# Fitting an antibody to dihydrolipoyl dehydrogenase

A protein surface that mixes charged and greasy side chains poses an awkward problem. Covering the greasy parts releases water favorably, but any charge buried along the way needs a new partner. This site on dihydrolipoyl dehydrogenase from Verrucomicrobiota, made mostly of loops and stretches of helix, presented that mixture to an antibody Fv.

Target sequence: MGVEKAGVKTDERGFVIVDDYGRTNVGNIYAVGDVTGRMQLAHYATSQGLTVAENACKLTLQRFETVVPSVIFTIPEAASVGLTETMAKAEGRDIQIAKFRFGGLGRAVAAAETMGFVKLITDPGTDQLLGAAVVGPHATELIAELTVAVRAEITAKELAGTIHAHPTFSEAWMEAAHAVHGLCVHAPPKKR

Starting antibody: VH: QVQLQQPGADLVRPGVSVKLSCKASGYPFTDYTMNWVKQRPGQGLEWIGMISPGEGETRLSQKFKDKATLTVDKSSSTAYMQLSSPTSEDSAVYYCAREALIIGYFAYWGQGTLVTVSA VL: DIVLTQSPASLTVSLGQRATISCRASKSVEKNGRNRLEWYQQKPGQPPKLLIYRASFLQSGIPARFSGSGSRTDFTLTINPVEADDVATYYCQQTLDAPLTFGGGTKLEIK

Co-folded model of the target and the binder:
């Protein structure tokens, strides 16, 4: 597993010890599903993974140069960075949300790994990426792109216009970014 | 709902340190930077400093480096600013303010604490 | 430190007219193509209230008669038309670098 090399504690059976929010003893590392010993149905694991990723998002102001993703080592994986939908609602903050399901992505279909989606949160005024979440294949690797994008204050338009290698799972970010502005290659735009 | 609660007033004797509080609710306290702002009567706004959540890292304006100390109590979700050796120049309203996520403007302000330093 | 100079210090206008408030920064406040400059309104006995973020973007719930413009070092807050509720002091703030400095303020009054 390798989680012990990061200082994550495990119980006597080798399962990762977590609280009710999936937090390990290492602040930016979260775990759900099989690795915690809390065995769960696929639907529950997907829902739990997204909930934990969004709750685990730790934001500090960029002036301290810390934009820290949260990662969850489950099947499917989950990860999040930046502003969450829950936090935006609590603040009464206007946001735009776009999702793209892996089932609409050629690489995911070809690999038979179609569970889950990517989510982008943007500021309607500036188009700046405020946050992102992903549940699905390779989520813990995919979040790195958006960690850089949020830290660098990249806009959804800039992300949508960024060439991604084809066929890749990372194309899901490009597709979600197009959906913010109603320009989606693989799915119809969301009604606004 | 995000709220920042500050006492309305504090009467302080010269030279006796005072610790101002800002109790936060409605958000995960340790994940957001807290700022402190001074406003003398009839004067403008002056940024004092900020404290990073979780680790307690602070940044202070040079003017306040030896005047103000910023701390937090995570268990009570309360930010503190201590004024050392107050003088009449420290008589002001002191605000706490939390930044918005990512963009960093001051979206939430406490009502301010009026500090009066009297002889 | 980035110094923000507001002008005028005081402004008196008639109801229905345009008010224009200037904020000049001692160095550019631009980062990643956006200006880290905010405008606040403060009424007596109240904390400041955000009007405009990133120099030109209207905060949710703020009337469209408030607008911001400018870039890099020169910024303007415009109120058009001015209404009685706009009697207040207006501050610019740069949020590029600590210390997160404010302008000196502009007091708006109605004739």
């Amino acid at each position: 597993m390798g989680v012990e090399k990061a200082g994550v504690k495990t119980d006597e059976r080798g399962f990762v010890i977590v609280d009710d929010y999936g937090r390990t003893n290492v602040g930016n590392i979260y775990a759900v599903g099989d690795v915690t010993g809390r065995m769960q149905l696929a639907h529950y694991a997907t829902s739990q993974g997204l909930t934990v990723a969004e709750n685990a998002c730790k934001l500090t102001l960029q002036r301290f140069e810390t934009v820290v993703p949260s990662v969850i080592f489950t099947i499917p994986e989950a990860a999040s960075v930046g502003l969450t939908e829950t936090m935006a609602k609590a603040e009464g903050r206007d946001i735009q949300i776009a999702k793209f399901r892996f089932g609409g992505l050629g690489r995911a279909v070809a690999a038979a790994e179609t569970m889950g989606f990517v989510k982008l949160i943007t500021d309607p005024g500036t188009d700046q990426l405020l946050g992102a979440a992903v549940v699905g294949p390779h989520a813990t690797e995919l979040i790195a792109e958006l960690t850089v994008a949020v830290r660098a204050e990249i806009t959804a338009k800039e992300l949508a216009g960024t060439i991604h290698a084809h066929p890749t799972f990372s194309e899901a970010w490009m597709e979600a970014a197009h959906a913010v502005h109603g320009l989606c290659v693989h799915a119809p735009p969301k009604k606004r | 709902q995000v709220q920042l609660q500050q006492p309305g007033a504090d009467l302080v004797r010269p030279g006796v340190s005072v610790k101002l509080s800002c109790k936060a609710s409605g958000y995960p306290f340790t994940d957001y930077t807290m700022n402190w702002v001074k406003q003398r009567p009839g004067q403008g706004l002056e940024w004092i400093g900020m404290i990073s959540p979780g680790e307690g890292e602070t940044r202070l304006s040079q003017k306040f480096k030896d005047k103000a100390t910023l701390t937090v109590d995570k268990s009570s979700s309360t930010a503190y600013m201590q004024l050392s050796s107050p003088t009449s120049e420290d008589s002001a309203v002191y605000y706490c303010a939390r930044e918005a996520l990512i963009i960093g403007y001051f979206a939430y302000w406490g009502q301010g604490t009026l500090v009066t330093v009297s002889a | 430190d980035i110094v923000l100079t507001q002008s005028p210090a005081s402004l008196t206008v008639s109801l229905g007219q345009r008010a224009t408030i200037s904020c000049r920064a001692s160095k550019s406040v631009e980062k990643n193509g956006r200006n880290r400059l905010e405008w606040y309104q403060q009424k007596p006995g109240q904390p400041p209230k955000l009007l405009i973020y990133r120099a030109s973007f209207l905060q949710s719930g703020i009337p469209a008669r408030f607008s911001g413009s400018g870039s890099r070092t020169d910024f303007t807050l415009t109120i058009n038309p001015v209404e009685a509720d706009d009697v207040a002091t207006y501050y610019c703030q740069q949020t590029l670098d600590a210390p997160l400095t404010f302008g000196g303020g502009t007091k708006l009054e109605i004739k």

Every structure and outcome here was computed, and none was confirmed by experiment. Numbering is sequential along each chain; antibody residues are marked VH or VL, and unmarked residues belong to the target.

In the starting model, VH Leu101, VH Ile102 and VH Ile103 of CDR-H3 lay across a patch that included Leu83, Leu130 and Val150. Salt bridges joined VH Glu99 to Arg63, VH Arg98 to Glu91, and VL arginines to Glu153. This design served as the current lead until a variant improved on it.

## VH Arg59Met + VL Arg36Lys

The predicted effect of these swaps was neutral for binding, so neither was kept. Methionine at VH 59 stayed against Phe64 but gave up a hydrogen bond to the Arg63 backbone. Lysine at VL 36, still positive, preserved the salt bridge to Glu153. A new bridge from VL Arg34 to Glu158 may have offset the lost bond.

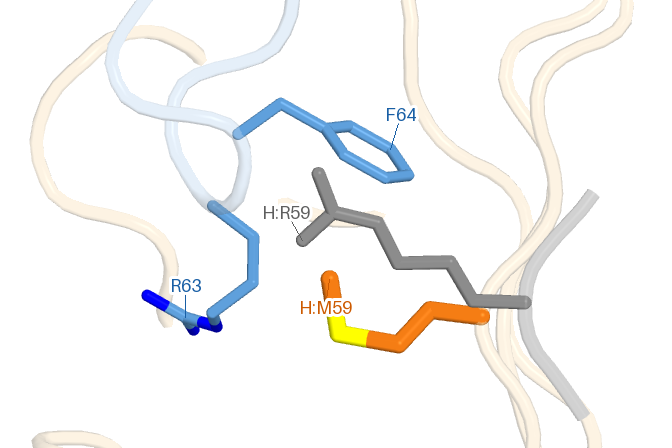
VH Arg59Met beside Arg63 and Phe64, with the old side chain gray, the new one orange and target residues blue. These views use one predicted model apiece and draw its polar contacts as dashes; the description keeps to bonds found in a majority of the models.

## VH Glu99Ile + VL Tyr53Gln

This variant was predicted to be a far weaker binder than the current lead. VH Glu99 had paired with Arg63, which isoleucine cannot do, and VL Tyr53 had leaned on Asp123 and hydrogen-bonded to it. No reliable pose emerged, so blaming either loss remained an inference.

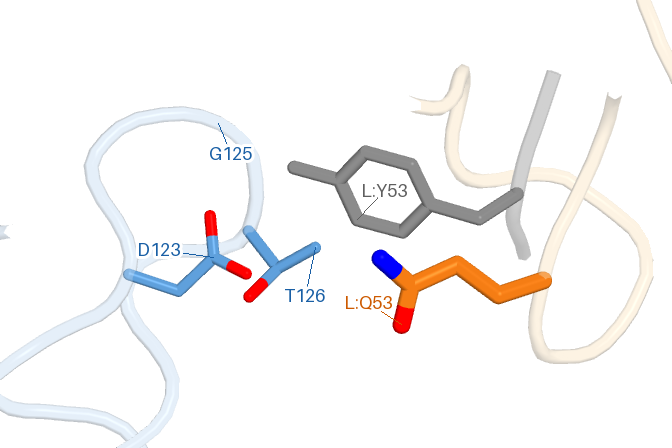
VL Tyr53Gln with Asp123, Gly125 and Thr126.

## VH Thr33His + VH Arg59Lys

The computed consequence was preserved binding, and the current lead stood. Where threonine had only grazed Phe64, histidine rested against it and hydrogen-bonded to its backbone. Lysine at VH 59 kept contact with Phe64 but lost the bond to the Arg63 backbone. The pose shifted and VH Leu101 left Leu59, so gains and losses may have cancelled.

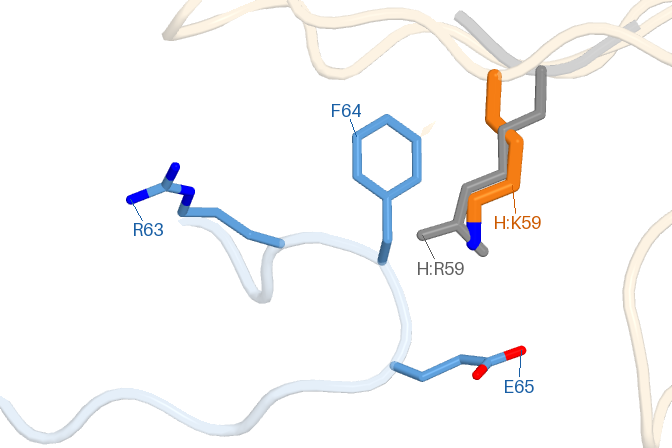
VH Arg59Lys near Arg63, Phe64 and Glu65.

## VL Phe57Ile + VL Leu100Ala

Following these swaps, the modelled complex showed impaired binding. Isoleucine still covered Gly125 and Thr126, but the small alanine lost leucine's contact with Arg63. That arginine also lost its contact with VH Met50 and its hydrogen bond to the VL Thr95 backbone, suggesting that its enclosure had loosened.

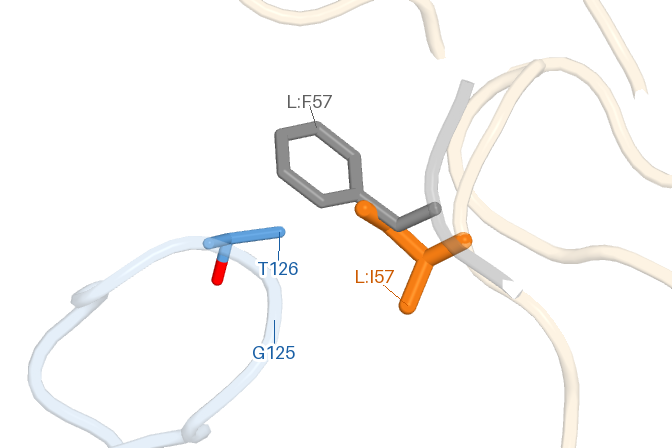
VL Phe57Ile beside Gly125 and Thr126.

## VH Gly104Glu + VL Phe57Tyr

The predicted effect was favorable for binding, and both swaps entered the current lead. Glutamate settled against Arg63, which glycine had scarcely reached, bringing a complementary charge although no salt bridge yet appeared. Tyrosine covered Gly125 and Thr126 as phenylalanine had. VH Thr33 also gained contact with Phe64, and VH Ile103 with Gln128. Neither swap could be credited alone.

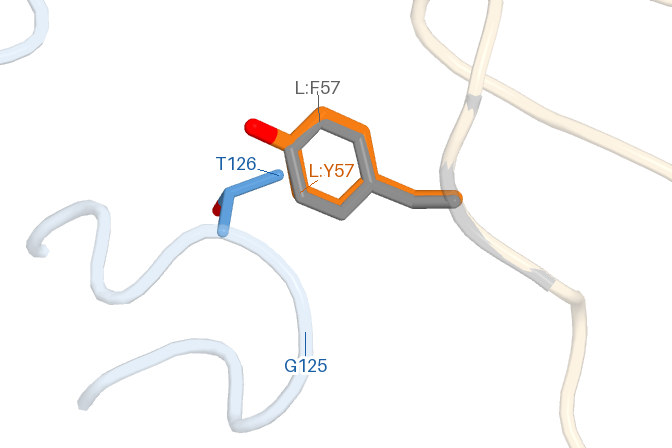
VL Phe57Tyr beside Gly125 and Thr126, with the old binder overlaid on the new pose.

## VH Ile102Asn + VH Glu104Gln

Relative to the current lead, this variant was a far weaker binder in the prediction, with no trustworthy pose. VH Ile102 had nestled against Gly82, Leu130 and Val150, a nonpolar patch that would probably repay little of the cost of stripping water from asparagine. Glutamine meanwhile removed a negative charge beside Arg63.

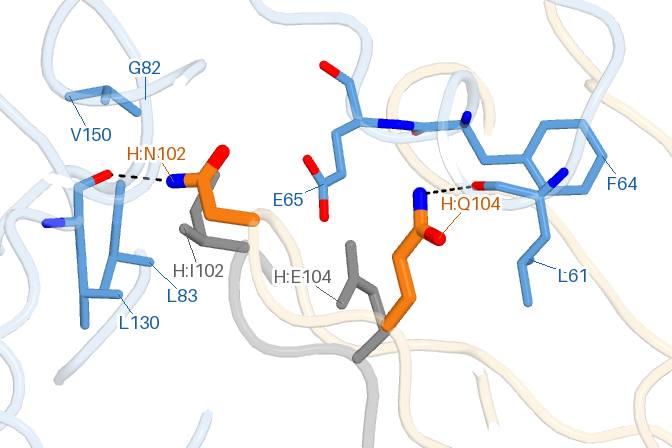
VH Ile102Asn + VH Glu104Gln among Leu61, Phe64, Glu65, Gly82, Leu83, Leu130 and Val150.

## VH Thr33Asn + VL Tyr57Phe

These swaps weakened predicted binding. Asparagine only brushed Phe64, where threonine had made steady contact, while the restored phenylalanine still lay on Gly125 and Thr126. The damage may have been indirect: Arg63 lost its salt bridge to VH Glu99 and its contacts with VH Glu104 and VL Leu100.

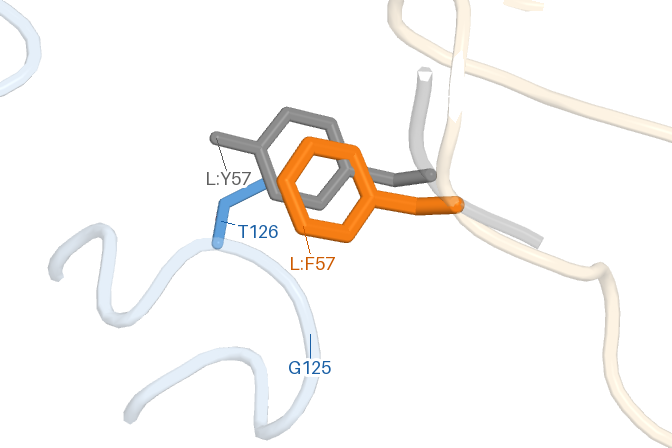
VL Tyr57Phe next to Gly125 and Thr126.

## VH Asp31Asn + VH Tyr108Leu

After these swaps, the complex showed essentially unchanged computed binding, and neither was kept. Asparagine touched Met87 as aspartate had. Leucine lost tyrosine's contact and backbone hydrogen bond with Glu91, and the salt bridge from VH Arg98 went too, although VH Tyr32 gained contact there. The interactions around Glu91 thus seemed fairly forgiving.

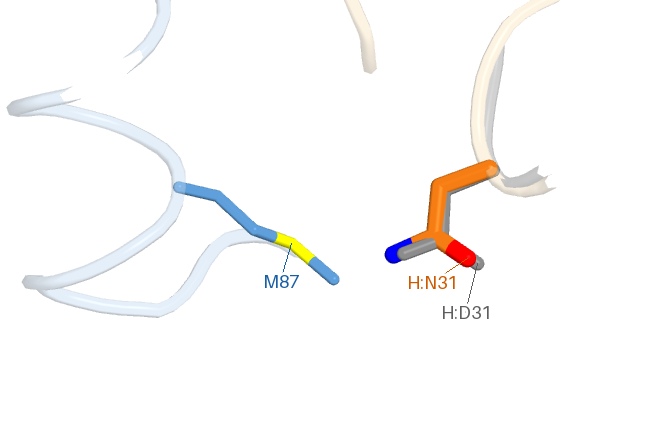
VH Asp31Asn beside Met87, with the old binder overlaid on the new pose.

## VH Ile103Asn + VL Asn32Tyr

The modelled effect was unfavorable for binding. Isoleucine had fitted against Asp123, Gln128 and Leu130; asparagine instead hydrogen-bonded to Arg93 and Gln128. Tyrosine at VL 32 kept contact with Glu153 and added Ala152, but the pose moved and VH Ile102 lost Val150. The new hydrogen bonds apparently did not repay the lost nonpolar contact.

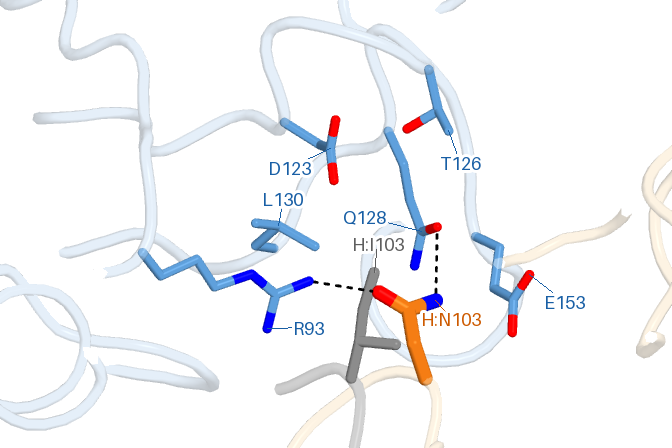
VH Ile103Asn among Arg93, Asp123, Gln128 and Leu130.

## VH Glu55Ser + VH Arg59Trp

This variant was predicted to bind about as well as the current lead, which stayed in place. Neither glutamate nor serine at VH 55 engaged the target steadily. Tryptophan merely skimmed Leu61 and Phe64, whereas arginine had rested on Phe64, again suggesting that little depended on VH 59.

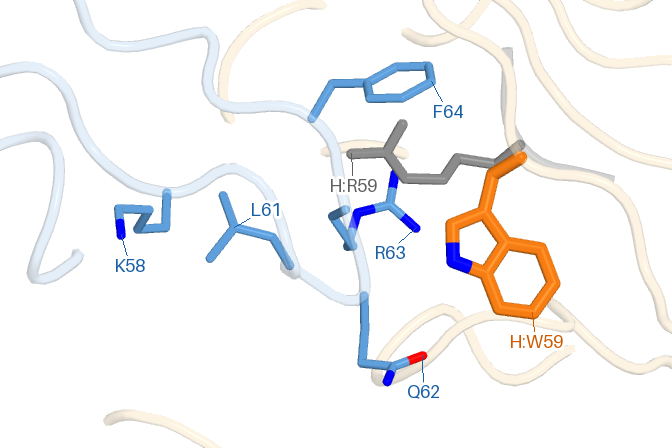
VH Arg59Trp near Lys58, Leu61, Gln62, Arg63 and Phe64.

## VH Asp31Tyr + VH Ile103Leu

The consequence was strengthened predicted binding, and this variant became the current lead. Tyrosine kept the contact with Met87, whose sulfur-containing side chain plausibly suits an aromatic ring better than a carboxylate. Leucine left Gln128 but held Asp123 and Leu130. Nearby, VH Leu101 reached Gly82 and VH Glu104 formed a salt bridge with Arg63, so a better-seated CDR-H3 may have contributed.

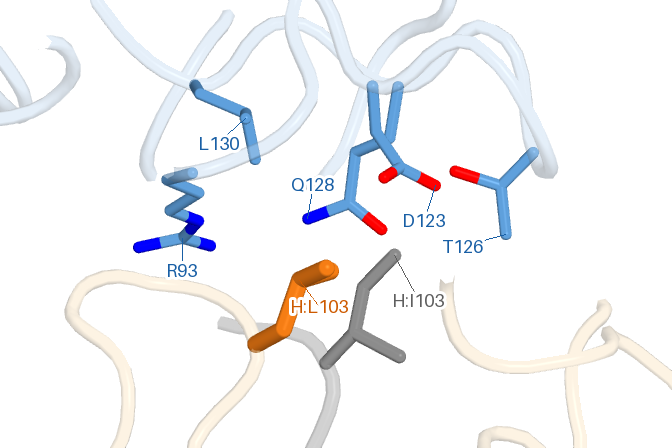
VH Ile103Leu with Arg93, Asp123, Thr126, Gln128 and Leu130.

## VH Leu101Ile + VH Glu104Trp

With these swaps, the modelled complex bound less well. Isoleucine retained Leu83 and the backbone hydrogen bond to Arg93 but lost Gly82. The bulky, uncharged tryptophan lay against Gln62 and Glu65 instead of pairing with Arg63. In the shifted pose VH Glu99 also lost its bridge to Arg63, and a replacement from VH Glu57 apparently did not compensate.

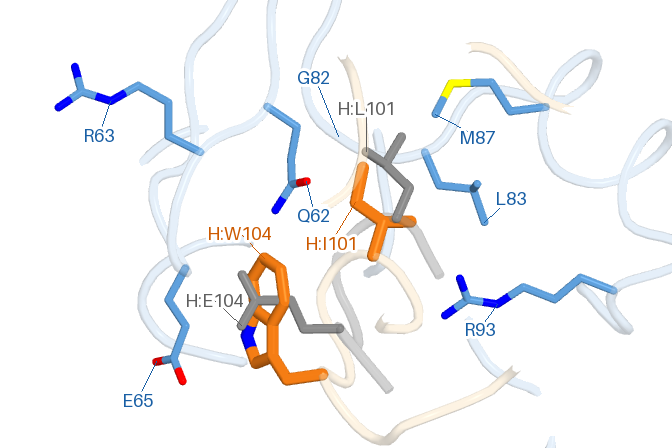
VH Leu101Ile + VH Glu104Trp among Gln62, Arg63, Glu65, Gly82, Leu83 and Arg93.

## VH Leu101Pro + VL Arg34Lys

The computed effect of this pair was unfavorable for binding. Proline kept the backbone hydrogen bond to Arg93 but surrendered leucine's contacts with Gly82 and Leu83. Lysine still bonded to the Glu153 backbone but no longer touched Thr126. The pose shifted and VH Glu99 parted from Arg63, perhaps because the rigid proline reshaped the loop.

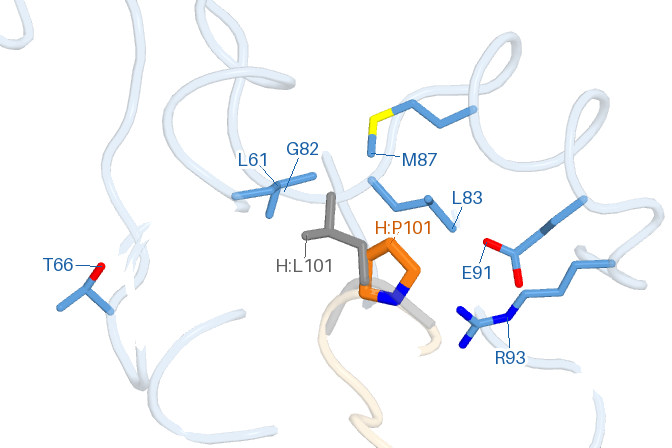
VH Leu101Pro with Gly82, Leu83, Met87, Glu91 and Arg93.

## VH Ser52Tyr + VL Arg34Lys

This variant was a weaker predicted binder than the current lead. Tyrosine met Phe64 just as serine had, gaining no new partner for its bulk. Lysine again kept the Glu153 backbone bond and lost Thr126. The repeat hinted that arginine's broad, flat end suited VL 34, although that swap was never tested alone.

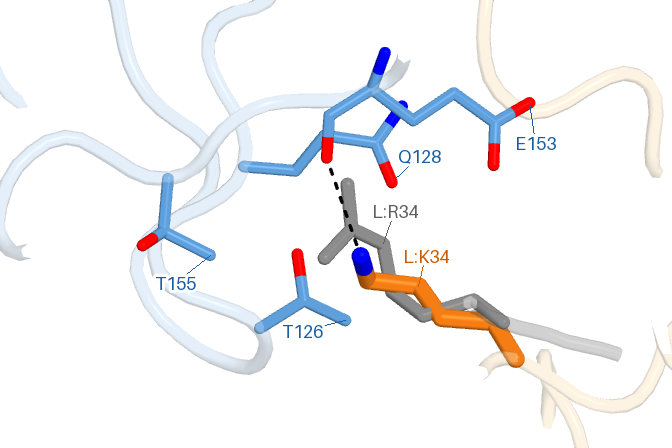
VL Arg34Lys near Thr126, Gln128, Glu153 and Thr155.

## VH Glu104Ala + VL Ala98Val

These swaps preserved predicted binding, leaving the current lead unchanged. Alanine at VH 104 forfeited the salt bridge and hardly reached Arg63. At VL 98, valine traded alanine's contact with Leu61 for Gln62 and Arg63, while VL Leu100 lost touch with Arg63. A gain at one position may have masked a loss at the other.

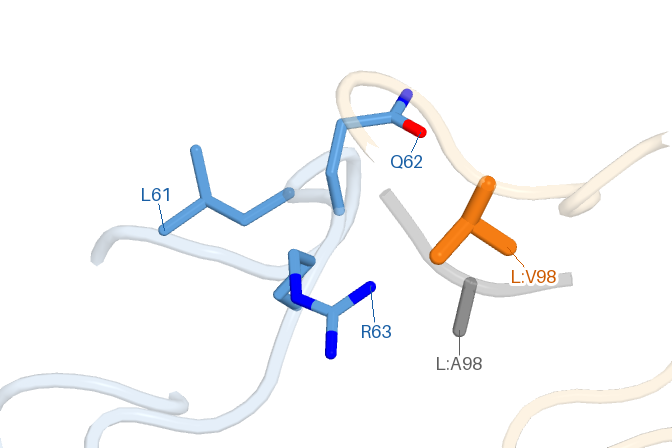
VL Ala98Val beside Leu61, Gln62 and Arg63.

## VL Tyr57Leu + VL Leu100Ile

Following these swaps, the complex showed impaired binding in the model. Leucine at VL 57 still touched Gly125 and Thr126, though without a flat ring to lay over them. Isoleucine at VL 100, branched closer to the backbone than leucine, only grazed Arg63, and the VL Thr95 backbone lost its hydrogen bond to that arginine. Either change could have been responsible.

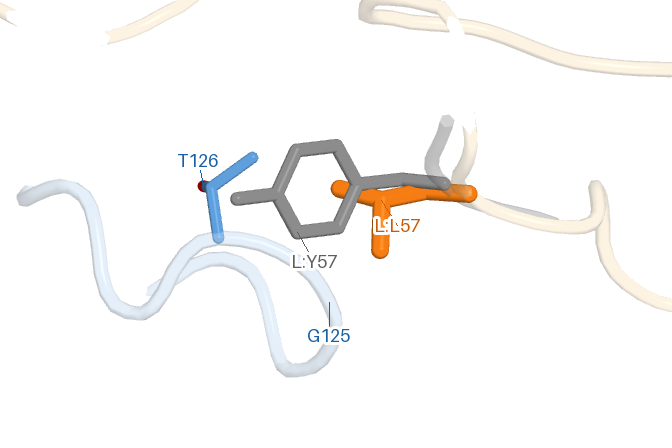
VL Tyr57Leu alongside Gly125 and Thr126.

## VH Glu55Thr + VL Ala98Val

The predicted effect was favorable for binding, and both swaps were kept. Threonine made no lasting target contact, whereas VH Glu55 had touched Tyr44 in the current lead, so contacts explained no benefit there. Valine again exchanged Leu61 for Gln62 and Arg63 as VL Leu100 let go of Arg63. This time VH Glu104 remained, which may have allowed a gain from valine to show.

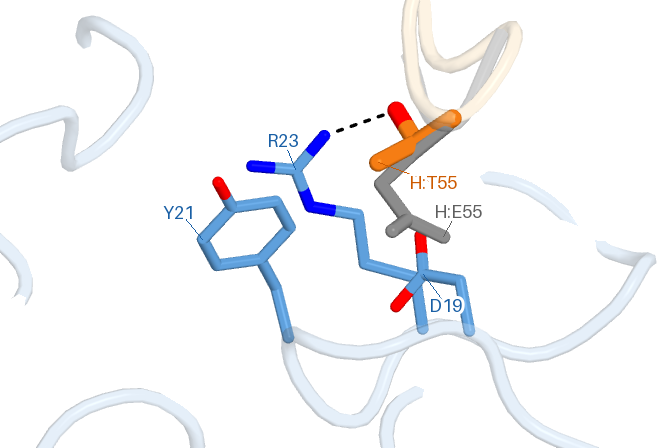
VH Glu55Thr with Asp19, Tyr21 and Arg23, the old binder overlaid on the new pose.

## The final design

That last variant was the best overall, with a confidently modelled interface and far better predicted binding than the start. It carried VH Asp31Tyr + VH Glu55Thr + VH Ile103Leu + VH Gly104Glu + VL Phe57Tyr + VL Ala98Val.

Final antibody: VH: QVQLQQPGADLVRPGVSVKLSCKASGYPFTYYTMNWVKQRPGQGLEWIGMISPGTGETRLSQKFKDKATLTVDKSSSTAYMQLSSPTSEDSAVYYCAREALILEYFAYWGQGTLVTVSA VL: DIVLTQSPASLTVSLGQRATISCRASKSVEKNGRNRLEWYQQKPGQPPKLLIYRASYLQSGIPARFSGSGSRTDFTLTINPVEADDVATYYCQQTLDVPLTFGGGTKLEIK

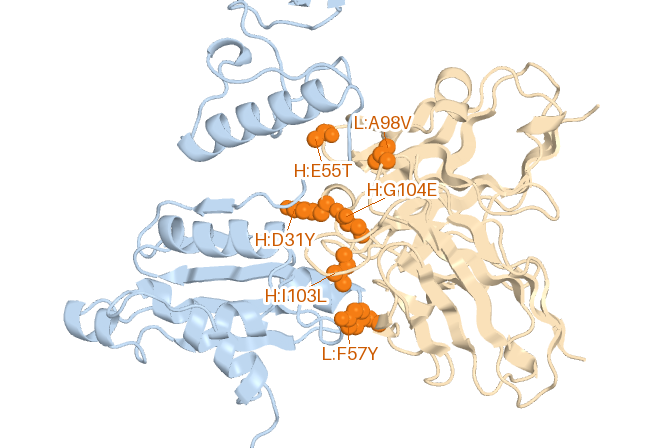
The final complex, with the target pale blue, the antibody pale orange and side chains that differ from the start as orange spheres.

## What this target wanted from a binder

Because swaps came in pairs, preferences at single positions remained inferences. The predictions favored enclosing Arg63, with glutamates at VH 99 and VH 104, a backbone hydrogen bond from VL Thr95, and nonpolar support from VL Leu100 or VL Val98. They also favored aliphatic side chains at VH 101 to 103, ending as leucine, isoleucine and leucine over Leu83, Leu130 and Val150.

Around that core, the best models placed tyrosine at VL 57 over Gly125 and Thr126, tyrosine at VH 31 against Met87, and VL Tyr53 against Asp123. Arginine at VL 34 and a positive charge at VL 36 faced Glu153, while VH 55, VH 59 and VH 108 appeared tolerant of change.

The predictions disfavored variants that put polar side chains at VH 102 or VH 103, proline at VH 101, tryptophan at VH 104 or an aliphatic residue at VL 57. Every variant that lost the salt bridge between VH Glu99 and Arg63 was predicted to bind more weakly, whatever contacts it gained elsewhere.